# A nanobody against peroxisomal membrane protein 11A

The target, peroxisomal membrane protein 11A from Culicoidea, ended in a phenylalanine that lay against the framework and CDRs of a 122-residue nanobody. Nothing was tested at the bench: all structures and binding effects here were computed.

Target sequence: MDIVIKLNSQTVGKDKVARLCQYSCRALWASKDGSGSIETVQLLKHIESILSSFRKLLRFGKGFEVLYSATAGLKLKELSAQLFITLGKIASGLFLLADHVVWLSRSGINKNINTNKWVDRSNRFWLISILFNLCRDVQELYRLFVYYSRSNIRNLQRTLYAVYRENKPLLVDTIKNVCDVFIPLNGLGILPVSNQTIGLLGAISSLMGLLPLVYPRLKF

Starting nanobody: QVQLQESGGGSVQAGGSLKLSCAASGRTLSTYAIGWFRQAPGQDREFVATINSAGLTDYADSVKGRFTISRDNAKNTGYLQMNSLKPEDTAVYYCAAKDDEDYESPLGEIYWGQGTQVTVSS

That phenylalanine, target F220, contacted binder A33, F37, T50, A96, K98 and I110. Numbering is sequential along each chain, with no antibody scheme applied. Each mutant was built on and compared with the reference, meaning the best design up to that point.

## CDR3 and the target's helices and tail

One would expect the L107→W variant to bind more tightly than the starting design. In CDR3, leucine had rested against target L170 and D173. Tryptophan kept L170, reached I85, R136, D137 and E140, and hydrogen-bonded to D137. Its broad ring and NH donor probably suited this mix of nonpolar and charged side chains. The mutant became the reference.

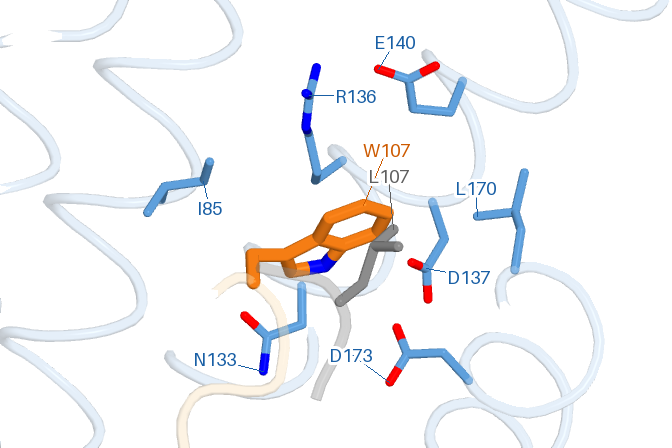
L107→W near target I85, R136, D137, E140 and L170, with the old side chain gray, the new one orange and target residues blue. The close-ups each come from a single predicted structure, whose polar contacts are dashed; some don't hold up in repeat predictions, and the text doesn't count them.

For N52→I + K98→E, the predicted binding verdict was strongly unfavorable. N52 in CDR2 had hydrogen-bonded to the backbone of target L213 and touched P216, while K98 in CDR3 had bonded to the K219 backbone and lain against F220. Neither replacement side chain could donate such a bond. The mutant could not be placed reliably on the target, so the cause remained uncertain, and both mutations were dropped.

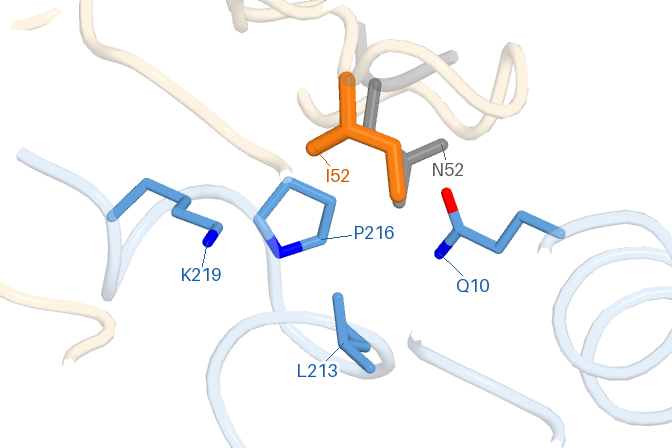
N52→I with target Q10, L213, P216 and K219.

The modelled effect of P106→L on binding was favorable. In the reference, this CDR3 proline touched only target D173. Leucine added P169 and L170, and its backbone hydrogen-bonded to D173. Extra nonpolar contact and a backbone NH, which proline lacks, could both have helped. This mutant became the reference, now carrying L106 and W107.

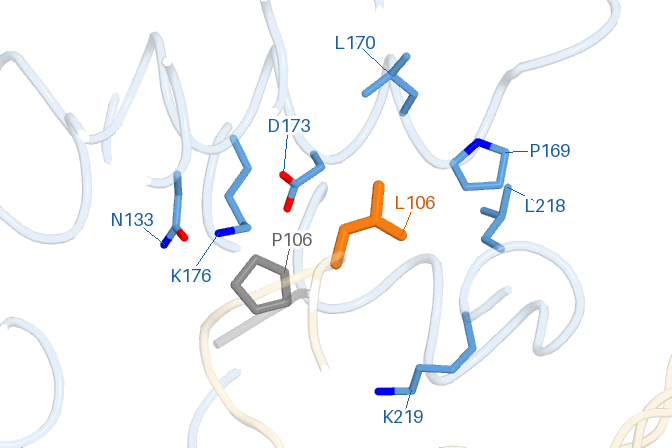
P106→L with target P169, L170 and D173.

With A54→P + K98→D, predicted binding went down sharply. Proline in CDR2 kept alanine's contacts with target K6 and Q10. D98 traded lysine's hydrogen bond to the K219 backbone for a salt bridge with that residue, while binder D100 lost its own bridge to K219. Both mutants with an acid at 98 fared very poorly, suggesting that lysine mattered, although each carried another mutation. The pair was discarded.

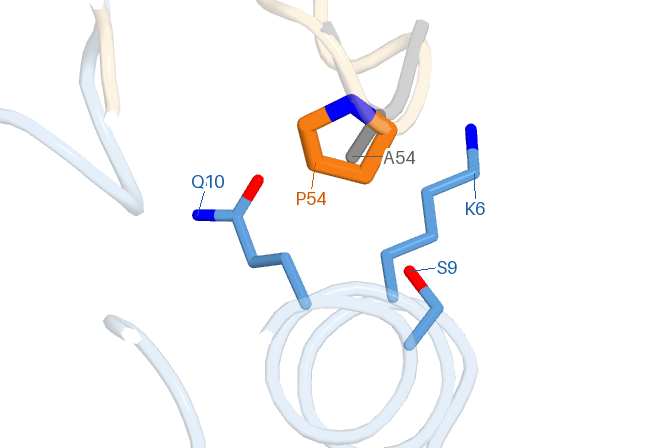
A54→P with target K6, S9 and Q10.

Carrying L106→N, the binder formed a weaker predicted interaction than the reference did. Asparagine retained the backbone hydrogen bond to target D173 but gave up P169 and L170. Leucine's advantage therefore seemed to depend on its nonpolar side chain, and it was kept.

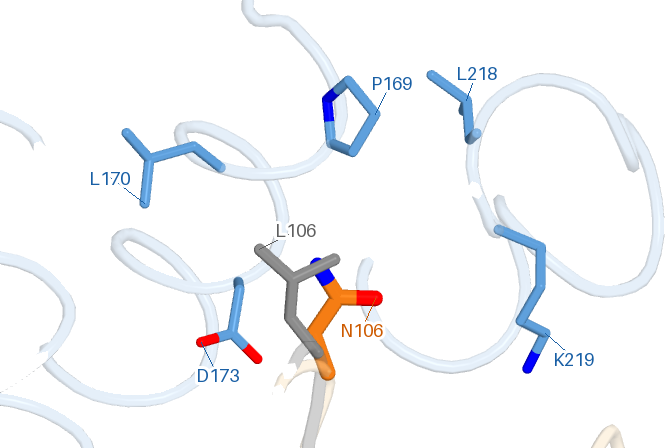
L106→N with target P169, L170 and D173.

One would expect the reversion W107→L to bind more weakly than the reference. Leucine touched target R136, L170 and D173, but lost I85, E140 and the hydrogen bond to D137. Even with L106 next door, the larger ring appeared to be the better fit, so W107 stayed.

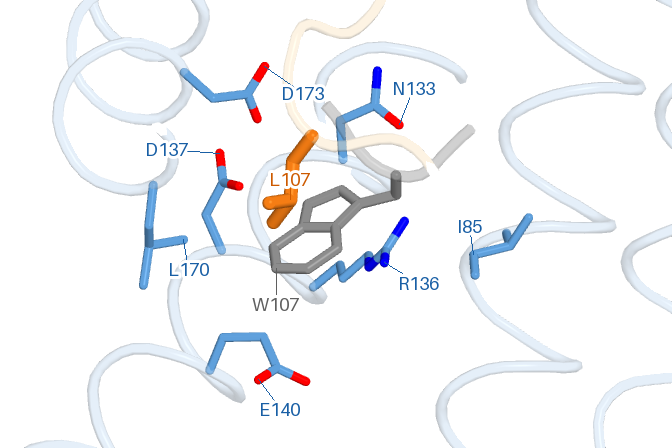
W107→L with target I85, R136, D137, E140, L170 and D173.

For S105→Q, the computed binding verdict was neutral. This CDR3 serine had only grazed target N133 and D173, whereas the longer glutamine reached K176 and P212. The added contact brought no evident benefit, and the mutation was not adopted.

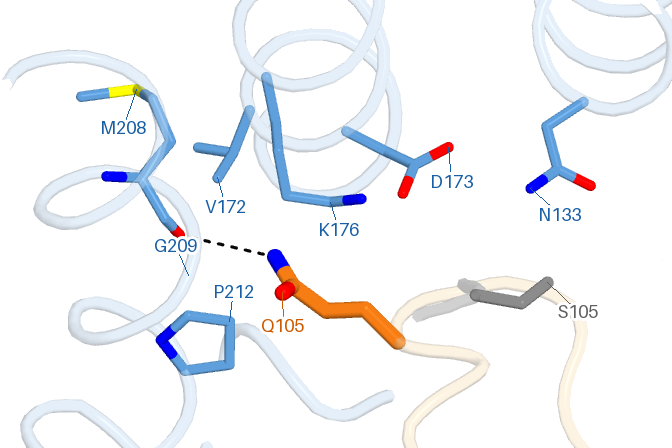
S105→Q with target N133, D173, K176 and P212.

## CDR2 and CDR3 on the helical surfaces

The predicted effect of L56→D on binding was detrimental. Leucine in CDR2 had leaned on target K6, and aspartate added a salt bridge to it. However, binder N52 lost its hydrogen bond to L213, and A54 lost contact with K6. The ion pair perhaps failed to repay the cost of putting a charge near nonpolar residues and disturbing the loop. L56 was retained.

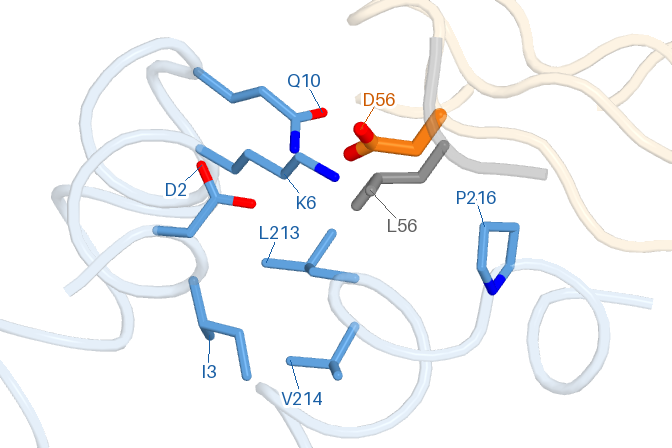
L56→D with target I3, K6, L213 and V214.

With W107→G, modelled binding went down. Glycine held no lasting contact with the surface that tryptophan had covered, and binder L106 also lost target L170. The ring may have supported the surrounding loop as well as making its own contacts. The reference was unchanged.

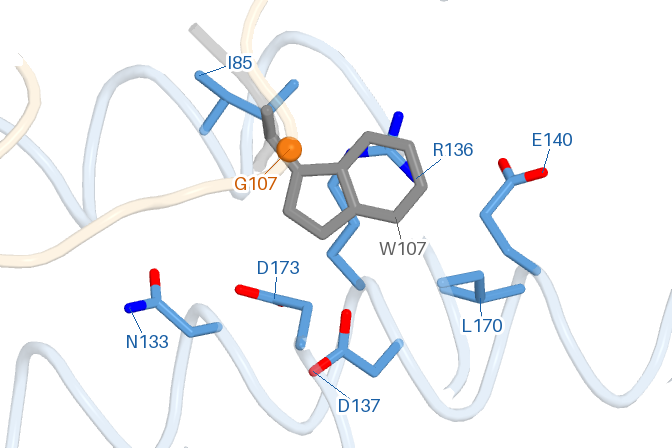
W107→G with target I85, R136, D137, E140 and L170.

Carrying G55→S + Y103→F, the binder formed a predicted interaction that roughly matched the reference's. Position 55 in CDR2 only brushed target K6 with either residue. In CDR3, phenylalanine kept tyrosine's contacts with V12, D15, R59 and K62 and added T11, suggesting that the hydroxyl was dispensable. Neither mutation was carried forward.

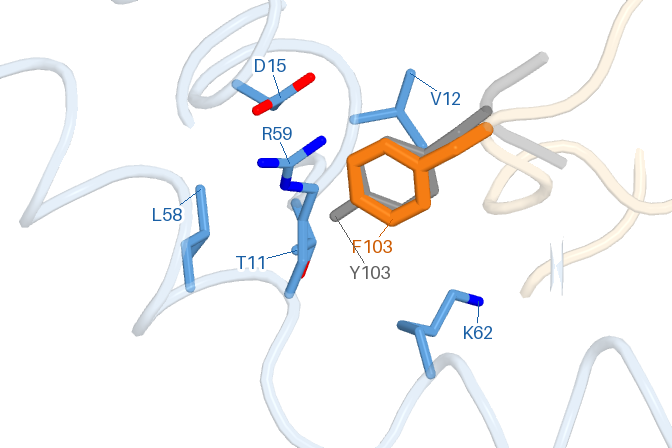
Y103→F with target T11, V12, D15, R59 and K62.

## Around target Q10 and F220

One would expect the S53→T variant to bind about as tightly as the reference. Both residues at this CDR2 position hydrogen-bonded to target Q10, and threonine's extra methyl found no new partner. Serine stayed.

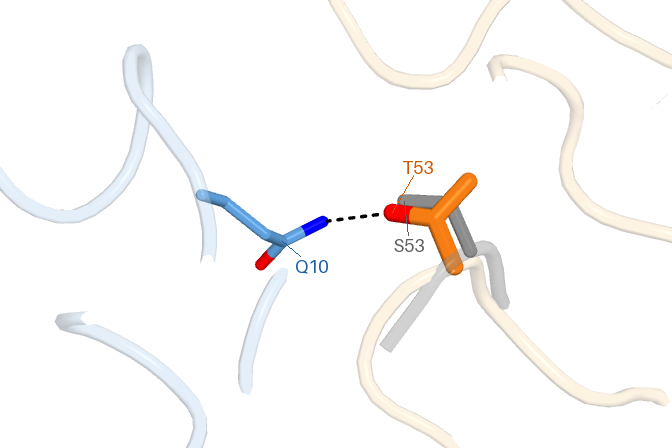
S53→T with target Q10.

For A96→V, the predicted binding verdict was neutral. At the base of CDR3, valine lay against target F220 just as alanine had. There was apparently room for a little more bulk but no reward for it, so alanine was kept.

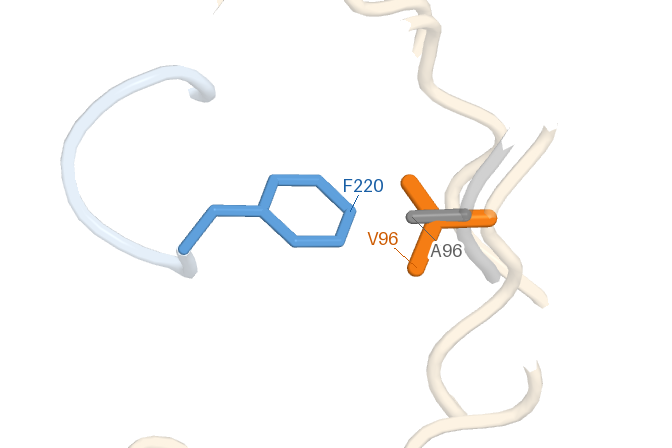
A96→V with target F220.

The computed effect of A54→L + L56→F on binding was favorable. L54 added target L7 to alanine's contacts with K6 and Q10. F56 extended from K6 to I3, L7, L213, V214 and P216, spanning the target's N-terminal and C-terminal regions. The backbones of binder S30 and S53 now bonded to Q10, although S53's earlier bond and the D100 salt bridge to K219 were lost. Better coverage of this largely nonpolar patch probably explained the gain, which could not be assigned to either mutation alone. The mutant became the reference.

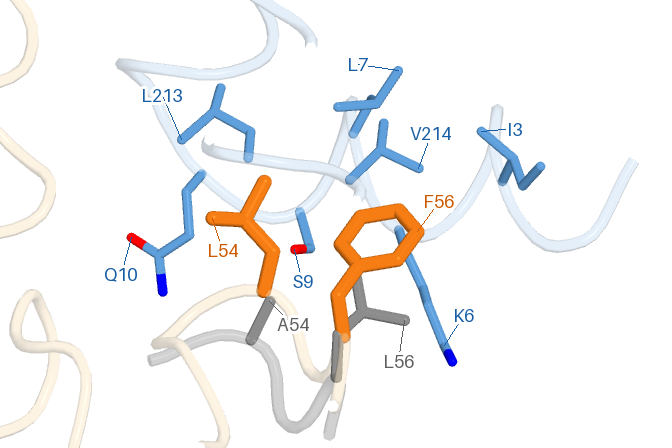
A54→L + L56→F with target I3, K6, L7, Q10, L213 and V214.

With L54→I, predicted binding went down. Isoleucine touched the same target residues, K6, L7 and Q10, and the only loss was binder S53's packing against Q10. Branching closer to the backbone may have shifted the loop, but the contacts explained little. Leucine was retained.

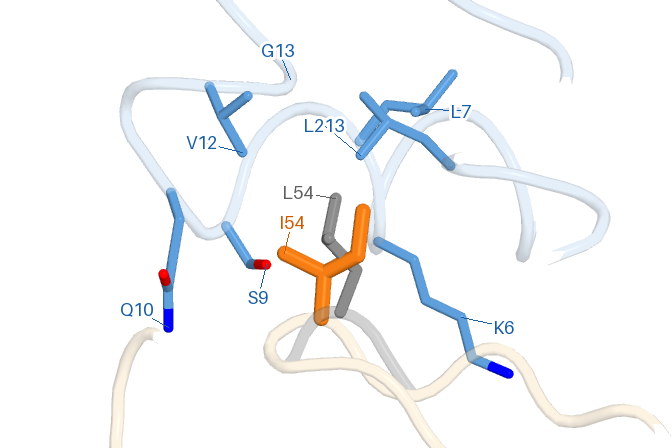
L54→I with target K6, L7 and Q10.

Carrying S30→H, the binder formed a modelled interaction about as strong as the reference's. This CDR1 position bonded to target Q10 through its backbone before and after, which was probably why the side chain made little difference. The mutation was not adopted.

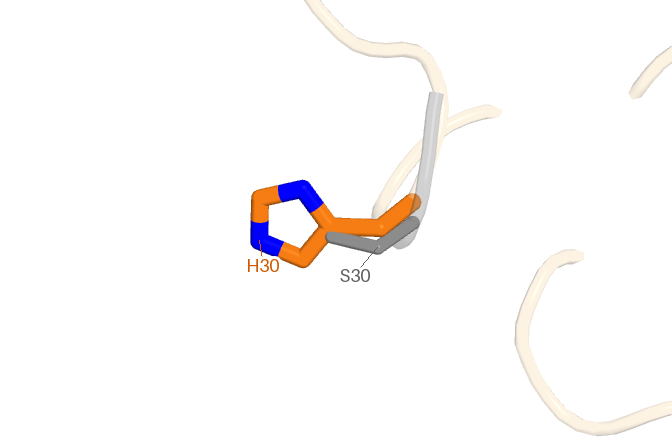
S30→H, with no target residue near enough to be drawn.

## The resulting interface

The best design carried A54→L + L56→F + P106→L + L107→W. It was predicted to bind far better than the starting nanobody, and its interface was modelled with confidence.

Final nanobody: QVQLQESGGGSVQAGGSLKLSCAASGRTLSTYAIGWFRQAPGQDREFVATINSLGFTDYADSVKGRFTISRDNAKNTGYLQMNSLKPEDTAVYYCAAKDDEDYESLWGEIYWGQGTQVTVSS

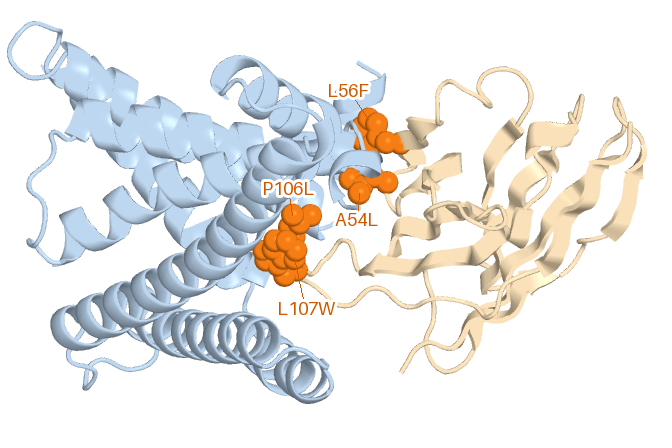
The whole final complex, with the target pale blue, the binder pale orange and side chains that differ from the start as orange spheres.

## What the target favored

The predictions favored large, mostly nonpolar side chains on two patches. In CDR3, W107 covered target I85, R136, E140 and L170 while bonding to D137, and L106 covered P169 and L170. In CDR2, L54 and F56 together covered the surface around target I3, K6, L7, L213 and V214.

They also favored keeping the hold on the target's tail, where binder N52 and K98 bonded to the backbone and A33, F37, T50 and I110 surrounded F220. The substitutions tried at binder positions 30, 53, 55, 96, 103 and 105 were tolerated without gain.

The predictions argued against smaller residues at 107, asparagine or proline at 106, aspartate at 56 and isoleucine at 54. Acids at 98 also looked best avoided, though they were never tried alone. A new salt bridge to a target lysine was no guarantee of better predicted binding.